# Editing a minibinder against a bacterial UBC core domain-containing protein

The target is a UBC core domain-containing protein from bacteria.

Target sequence: MEAIEELRQTFSDGTVTFDSDGAGGAWVTINAVDLGPVYEQETSWIAFQITFPYPEADVYPLFVRPDLRRKDGAAHRDGFQSVTWGPHGVPGTQLSRRSNRLDPAIDTAATKVLKVLKWLNEQ

Starting binder sequence: GPTEEELRVLAIRDAYAALGFDVPSPKIKRAGDFDYSGLSPNTVRYLLLAAEVLFRLYRLAAQ

Predicted complex (target, then binder):
């Protein structure tokens, strides 16, 4: 609940939705985030699971649109995988950006999404 | 307790950590004294959004 409110405040231009994962956590989607200048697409949805141990568990992996494509035509670098994900088997691009030194006071769902967006801009 | 300025400084420093950067000097005591000139405009935007998240959380915790 608290994580969802922080996501809504941080990503106020889009809609944040969530559903129970059946195990005390949630599947969360932000309907639109800006992808930055590396990609042909200007925006994507971004989705992830907040598991019941959160904030003691990393928000990882994250998922975006399945047709993500670089402007320069190059293949995606390490950390990208074409998958089906979530409880409904939705096509997506998996973003594998693990936080190896998790600090639960700092590494929230909102700051993690921002970290991943920064990483996309650095590709 | 900590002042609003102290919380903002802490939130900015912790935002660097949250985004995977080395954390700036602890000698910086004012929010306006952080140097962003080596960062792209998008990186500054993400950093400041992260800092706002952390500032809100820290302010709530200090009530």
């Amino acid at each position: 609940m608290e994580a969802i409110e922080e996501l809504r405040q941080t990503f106020s231009d889009g809609t944040v939705t969530f559903d129970s994962d059946g195990a005390g956590g949630a599947w969360v989607t932000i309907n639109a985030v800006d992808l930055g200048p590396v990609y042909e697409q200007e925006t994507s949805w971004i989705a992830f699971q907040i598991t019941f141990p959160y904030p003691e568990a990393d928000v990882y992996p994250l998922f975006v649109r399945p047709d993500l494509r670089r402007k320069d035509g190059a293949a995606h670098r390490d950390g990208f995988q074409s998958v089906t994900w979530g409880p409904h088997g939705v096509p997506g691009t998996q973003l594998s950006r693990r936080s190896n030194r998790l600090d639960p006071a700092i590494d929230t769902a909102a700051t993690k999404v921002l970290k991943v967006l920064k990483w996309l801009n650095e590709q | 307790g900590p002042t609003e300025e102290e919380l903002r400084v802490l939130a900015i420093r912790d935002a660097y950590a949250a985004l995977g950067f080395d954390v700036p000097s602890p000698k910086i005591k004012r929010a306006g004294d952080f140097d962003y000139s080596g960062l792209s405009p998008n990186t500054v935007r993400y950093l400041l959004l992260a800092a706002e998240v952390l500032f809100r959380l820290y302010r709530l915790a200090a009530q």

Every structure and binding outcome here comes from computation rather than measurement.

## Leu19→Val

Problem: Leu19, in the binder's first helix, rests against target Leu114, Lys115 and Lys118, and its backbone hydrogen-bonds to Lys118. How does Leu19→Val fare against the parent sequence, our best design so far?

Solution: It is predicted to fare far worse, with no reliable bound arrangement. Shorter, β-branched valine probably cannot reproduce leucine's fit. The starting design remains the parent sequence.

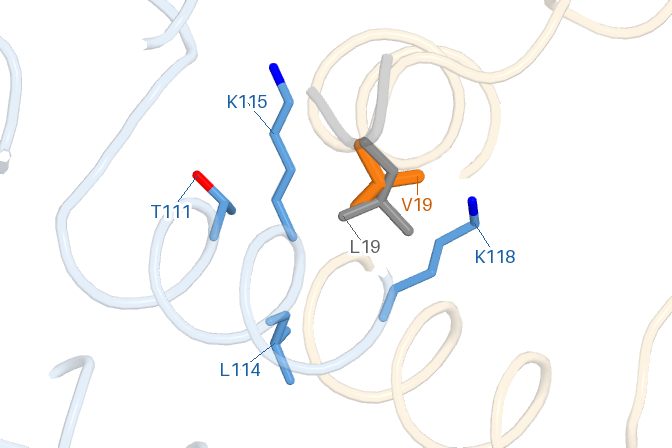
Leu19→Val beside target Leu114, Lys115 and Lys118, with the old side chain gray, the new one orange and target residues blue. The close-ups each come from a single predicted structure, whose polar contacts are dashed; the discussion ignores those that don't recur across predictions.

## Leu19→Tyr

Problem: Leu19→Tyr replaces the same leucine, against target Leu114, Lys115 and Lys118, with an aromatic residue. How does that look for binding?

Solution: Poor: predicted binding deteriorates sharply, and the binder's placement becomes uncertain. A rigid ring may not fit a site suited to leucine's shape. Leu19 stays.

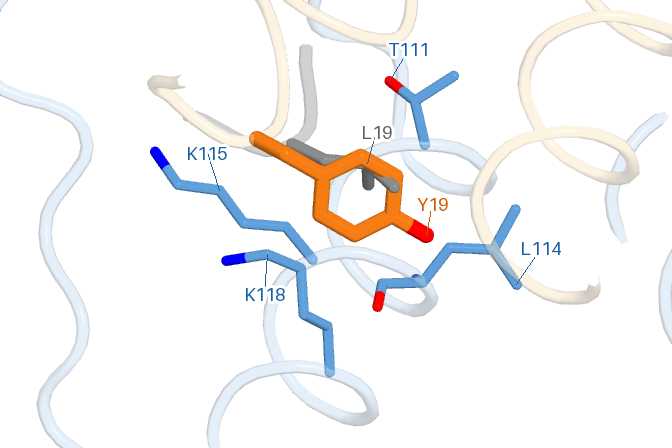
Leu19→Tyr, overlaid on the parent's pose, near target Leu114, Lys115 and Lys118.

## Ala50→Met

Problem: Ala50, in the binder's second helix, only grazes target Thr111 and Leu114. Does Ala50→Met bind more tightly or more loosely than the parent sequence?

Solution: Much more loosely, the prediction says. Methionine reaches target Thr111, Leu114 and Lys115, but despite gains elsewhere, the binder's first helix loses contacts at Asp14, Ala18 and Leu19. The added bulk may wedge that helix away, so Ala50 stays.

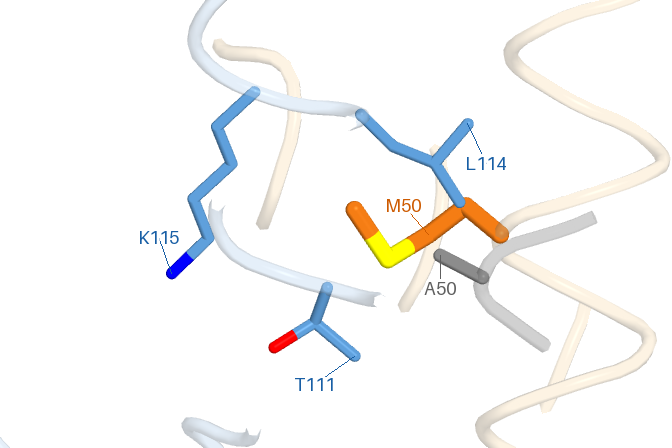
Ala50→Met with target Thr111, Leu114 and Lys115.

## Leu54→Tyr

Problem: Binder Leu54, a turn further along, lies against target Ile106 and Thr111. Would Leu54→Tyr leave binding unaffected?

Solution: No, computed binding drops steeply, and no convincing complex emerges. The ring is probably too broad for this space. Leucine is kept.

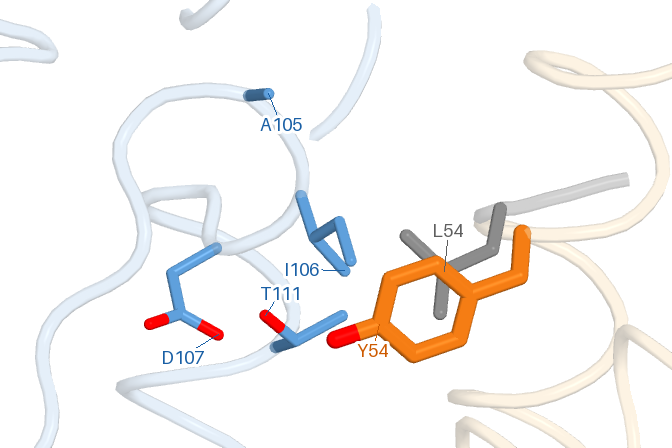
Leu54→Tyr near target Ile106 and Thr111.

## Val53→Lys

Problem: Val53, in the binder's second helix, nestles among target Thr10, Ala110 and Thr111. Should Val53→Lys be a priority to make?

Solution: No, predicted binding falls heavily, leaving no dependable pose. Lysine likely forces a long, charged side chain into a snug site where it cannot stay hydrated. Valine remains.

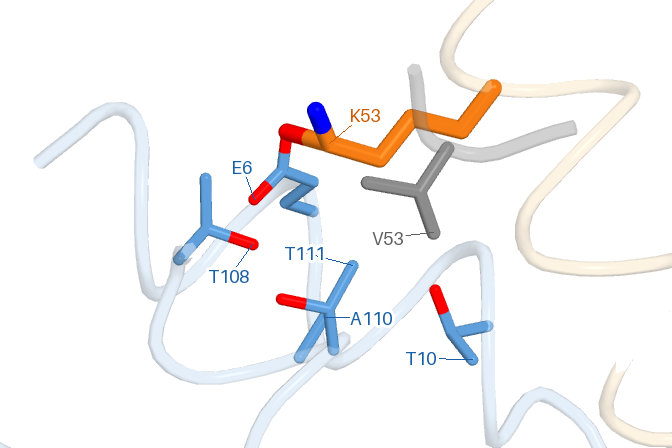
Val53→Lys among target Glu6, Thr10, Ala110 and Thr111.

## Arg56→Tyr

Problem: Arg56, on the same binder helix, forms a salt bridge with target Glu6 and hydrogen-bonds to Gln9 and Thr10. If built, would Arg56→Tyr beat the parent sequence?

Solution: Probably not; it is predicted to fall far short, with no clear docking position. Tyrosine lacks arginine's charge and flexible reach, which this polar patch appears to need. Arg56 stays.

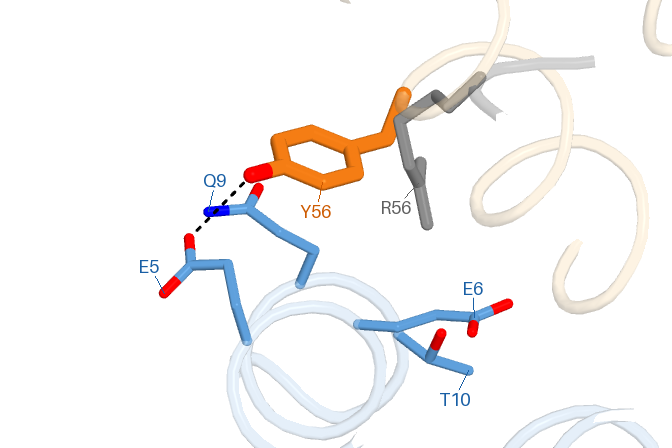
Arg56→Tyr beside target Glu6, Gln9 and Thr10.

## Leu60→Arg

Problem: Leu60, near the end of the binder's second helix, makes no lasting contact with the target. How does Leu60→Arg fare?

Solution: It fares better in the prediction. Arg60 forms a salt bridge with target Glu6, apparently putting an idle position to work against an acidic patch. The edit joins the parent sequence.

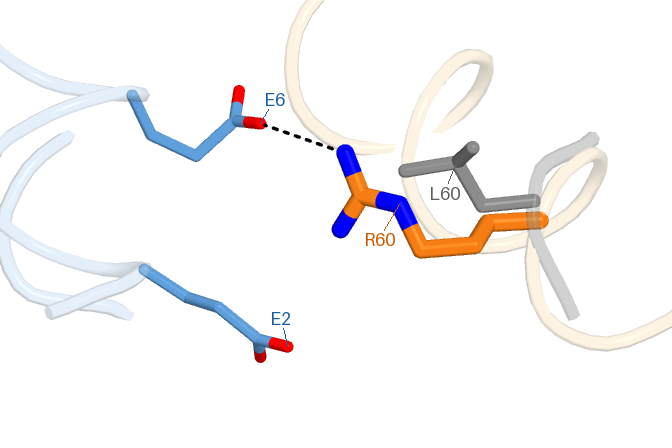
Leu60→Arg with target Glu2 and Glu6.

## Tyr46→Ile

Problem: Tyr46, early in the binder's second helix, leans on target Leu117, Lys118 and Asn121, hydrogen-bonding to the last. How does Tyr46→Ile look?

Solution: Poor, with a large loss in modelled binding and no trustworthy pose. Isoleucine has neither the broad ring nor the hydroxyl, and either loss could matter. Tyrosine is retained.

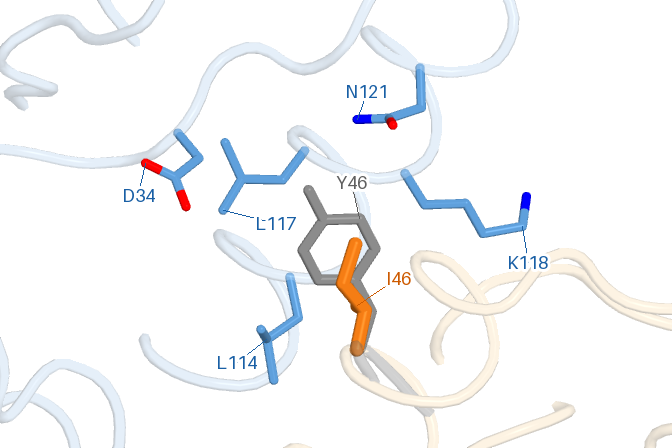
Tyr46→Ile, overlaid on the parent's pose, near target Leu117, Lys118 and Asn121.

## Leu54→Trp

Problem: Leu54→Trp puts a double ring where binder leucine meets target Ile106 and Thr111. Is binding tighter or looser?

Solution: Far looser, by prediction, and the binder cannot be placed with confidence. As with tyrosine, crowding is the likely cause. Leu54 stays.

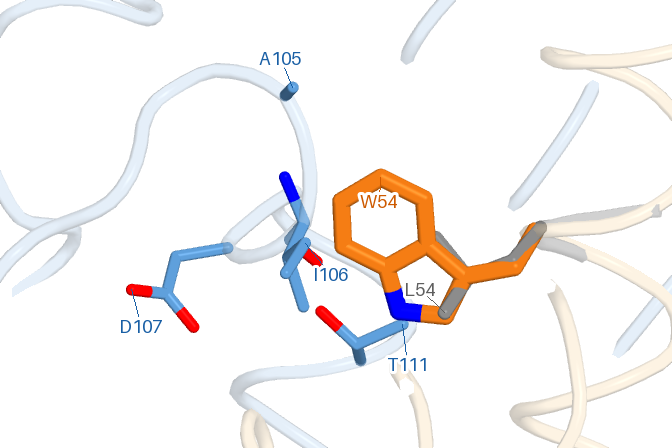
Leu54→Trp, overlaid on the parent's pose, beside target Ile106 and Thr111.

## Arg45→Leu

Problem: Arg45, in the binder's second helix, just brushes target Asp34. Would Arg45→Leu leave binding unchanged?

Solution: No, predicted binding drops. Leucine finds no consistent partner on the target. Opposite charges attract even without close packing, which may explain arginine's value here. It is kept.

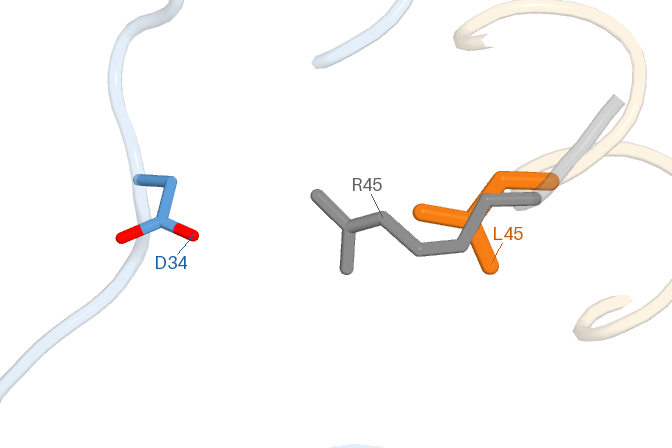
Arg45→Leu near target Asp34.

## Ala18→Ile

Problem: Ala18, in the binder's first helix, sits against target Thr111. Does Ala18→Ile deserve priority?

Solution: No, computed binding falls. Isoleucine touches target Ile106 as well as Thr111, and binder Tyr58 gains contact, but binder Asp14, Leu19 and Leu54 all lose some packing. The larger residue seems to displace its neighbours, so alanine stays.

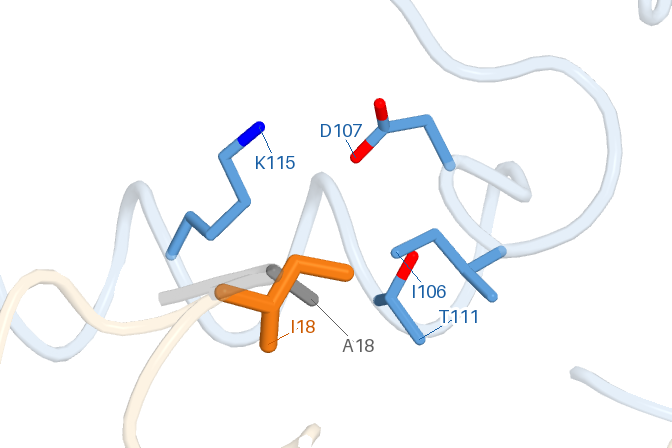
Ala18→Ile with target Ile106 and Thr111.

## Ala17→Arg

Problem: Next door, binder Ala17 has no stable contact with the target. Would Ala17→Arg outperform the parent sequence?

Solution: Most likely, yes: predicted binding improves. Arg17 makes a salt bridge with target Asp103 and lies against Ile106. Its charged tip and hydrocarbon stem plausibly suit this loop's mix of acidic and nonpolar residues. The edit is carried forward alongside Arg60.

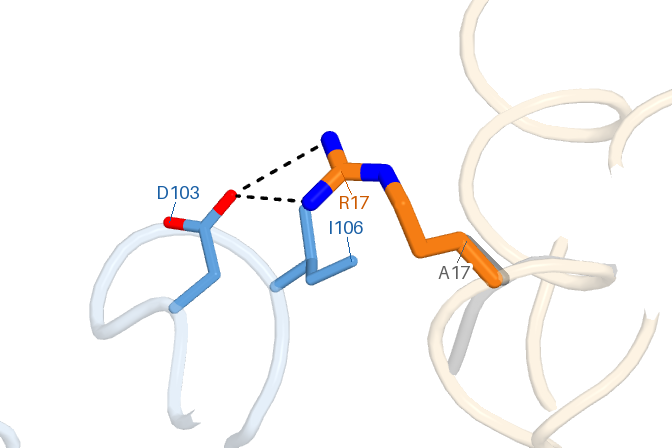
Ala17→Arg beside target Asp103 and Ile106.

## Leu49→Trp

Problem: Leu49, midway along the binder's second helix, touches target Leu114. How does Leu49→Trp compare with the parent sequence?

Solution: It is predicted to fare far worse, with no well-defined complex. Tryptophan is probably too large to fit between the helices of binder and target. Leucine remains.

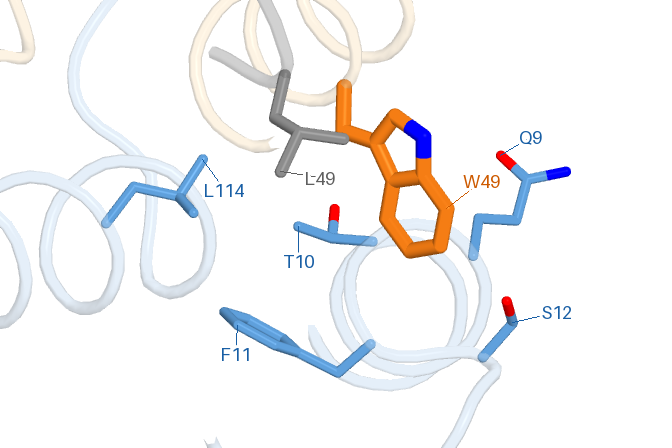
Leu49→Trp near target Gln9, Thr10 and Leu114.

## Leu54→Phe

Problem: Leu54→Phe sets a purely hydrocarbon ring where binder leucine contacts target Ile106 and Thr111. How does it look for binding?

Solution: Poor; modelled binding deteriorates greatly. Phenylalanine keeps those partners, and binder Arg45 pairs with target Asp34, but the binder loses Arg17's salt bridge and some packing at Asp14 and Val53. All three aromatics fall short, suggesting that shape matters beyond hydrophobicity. Leu54 stays.

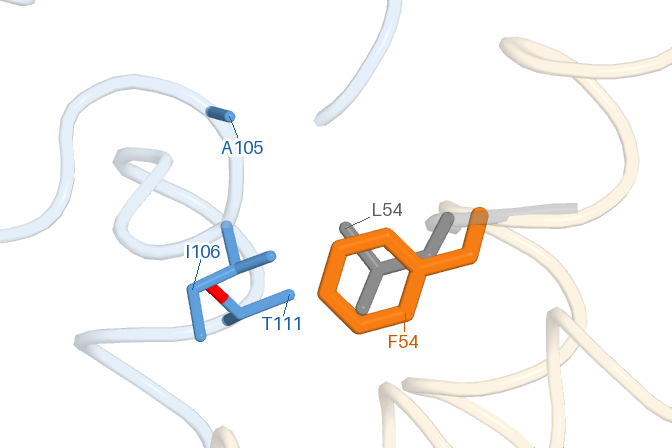
Leu54→Phe with target Ala105, Ile106 and Thr111.

## Leu57→Arg

Problem: Leu57, late in the binder's second helix, rests on target Glu6. Does Leu57→Arg bind more tightly or more loosely?

Solution: More tightly, according to the prediction. Arg57 forms salt bridges with target Glu2 and Glu6 and touches Thr108. Elsewhere on the binder, Ala18 gains contact with target Thr111, while Val53 loses target Thr10 and Arg56 gives up its salt bridge. The better charge match seems to outweigh those losses, and Arg57 enters the parent sequence.

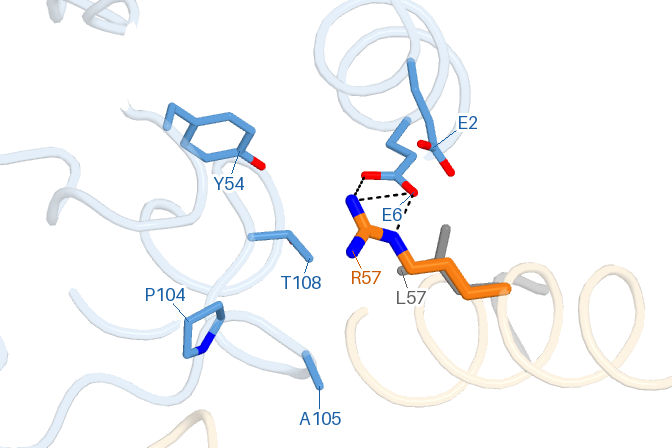
Leu57→Arg among target Glu2, Glu6 and Thr108.

## Thr43→Ala

Problem: Thr43, near the start of the binder's second helix, contacts target Lys118. Would Thr43→Ala leave binding unaffected?

Solution: Yes, predicted binding is essentially the same. The contact disappears, as does some packing by binder Ala18 and Leu19, so the contacts alone do not explain the tie. Threonine is kept.

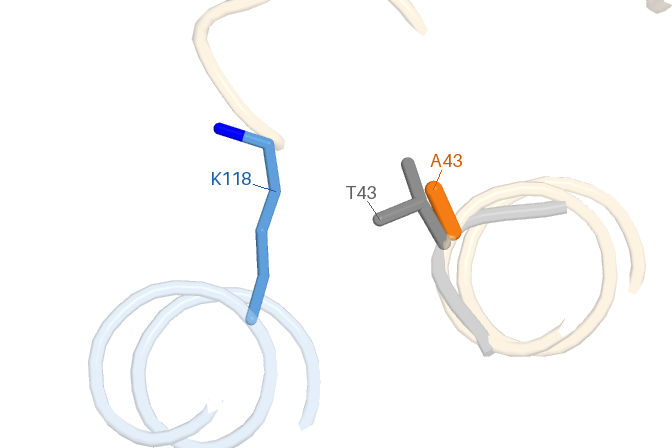
Thr43→Ala beside target Lys118.

## Val53→Arg

Problem: Binder Val53 now sits against target Glu6, Ala110 and Thr111. Should Val53→Arg be prioritized?

Solution: No, computed binding falls sharply. Arginine pairs with target Glu6 and hydrogen-bonds to the backbone of Pro104 and Ala105, but the binder shifts, and its Asp14 and Arg17 lose their hold on that loop. Like lysine, arginine probably cannot fit valine's site. Val53 stays.

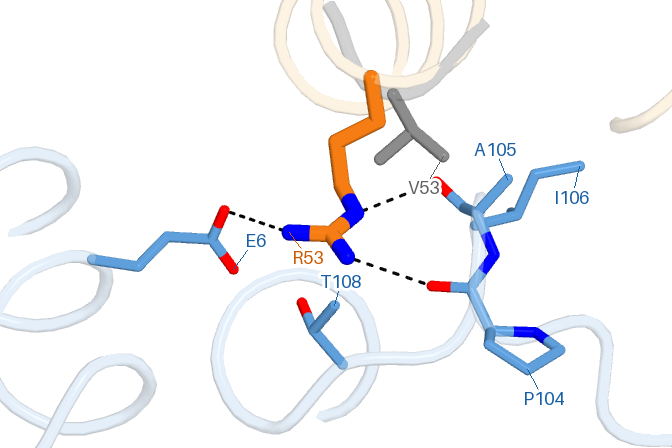
Val53→Arg, with the parent overlaid on the new pose, near target Glu6, Pro104 and Ala105.

## Ala50→Leu

Problem: Binder Ala50 lies at the edge of contact with target Thr111 and Leu114. Would Ala50→Leu beat the parent sequence?

Solution: Probably not; it is expected to fall short. Leucine packs against both, but despite other gains, binder Arg17 loses target Asp103 and Ile106, and binder Ala18 also loses Ile106. As with methionine, bulk here seems to dislodge the first helix. Alanine remains.

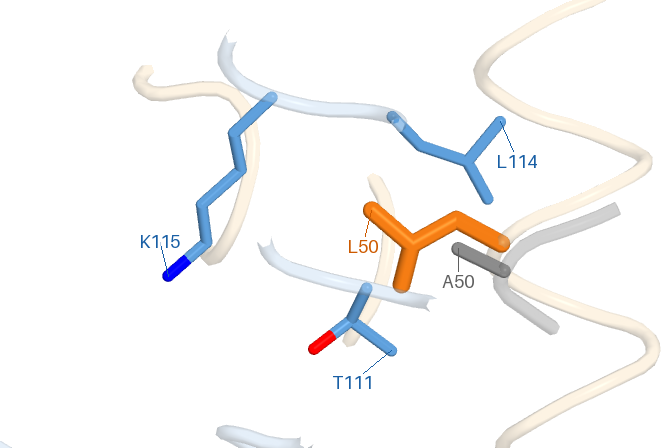
Ala50→Leu with target Thr111, Leu114 and Lys115.

## Leu49→Asn

Problem: Leu49→Asn puts a polar residue of similar size where binder leucine meets target Leu114. How does it fare?

Solution: About equally, in the prediction. Asparagine still touches Leu114, though binder Ala18 loses target Thr111. Given the tryptophan result, size appears to matter more than polarity here. The parent sequence is unchanged.

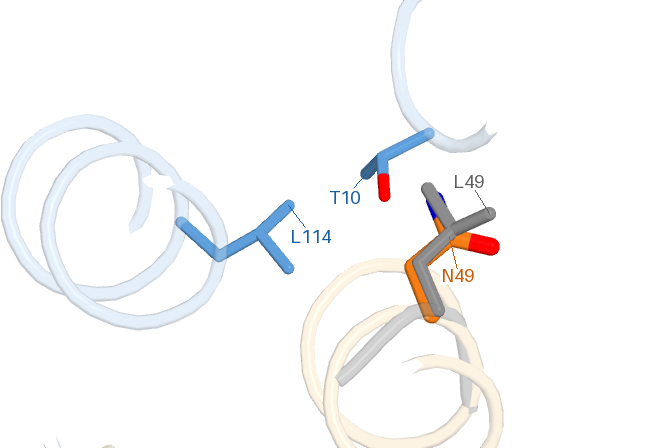
Leu49→Asn near target Thr10 and Leu114.

## Ala17→Arg, Leu57→Arg and Leu60→Arg together

The best design carries these three edits and is predicted to bind far better than the start, with a confidently modelled interface.

Final sequence: GPTEEELRVLAIRDAYRALGFDVPSPKIKRAGDFDYSGLSPNTVRYLLLAAEVLFRRYRRAAQ

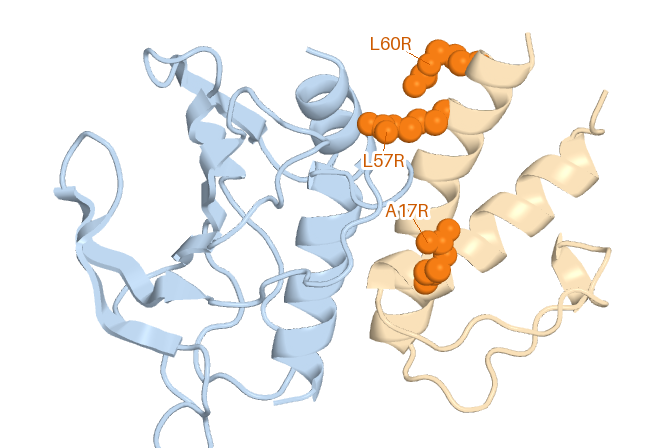
The final complex, with the target pale blue, the binder pale orange and its edited Arg17, Arg57 and Arg60 side chains as orange spheres.

## What this target wants from a binder

The predictions favor a closely fitted core against the target helix spanning Ala110 to Asn121 and nearby Ile106. On the binder, that means leucine at 19 and 54, tyrosine at 46, compact valine at 53, and small alanines at 18 and 50. Position 49 accepts leucine or asparagine, and 43 threonine or alanine.

Around that core, they favor arginine facing acidic residues. In the final model, binder Arg17 pairs with target Asp103, Arg57 with target Glu2 and Glu6, and Arg60 with target Glu2. Binder Arg56, hydrogen-bonded to target Gln9, and Arg45, near target Asp34, are also worth keeping.

They disfavor aromatics at binder position 54, valine or tyrosine at 19, isoleucine at 46, tryptophan at 49, long positive side chains at 53 and extra bulk at 18 or 50. In these models, a larger core residue often gains contacts of its own while costing its neighbours theirs.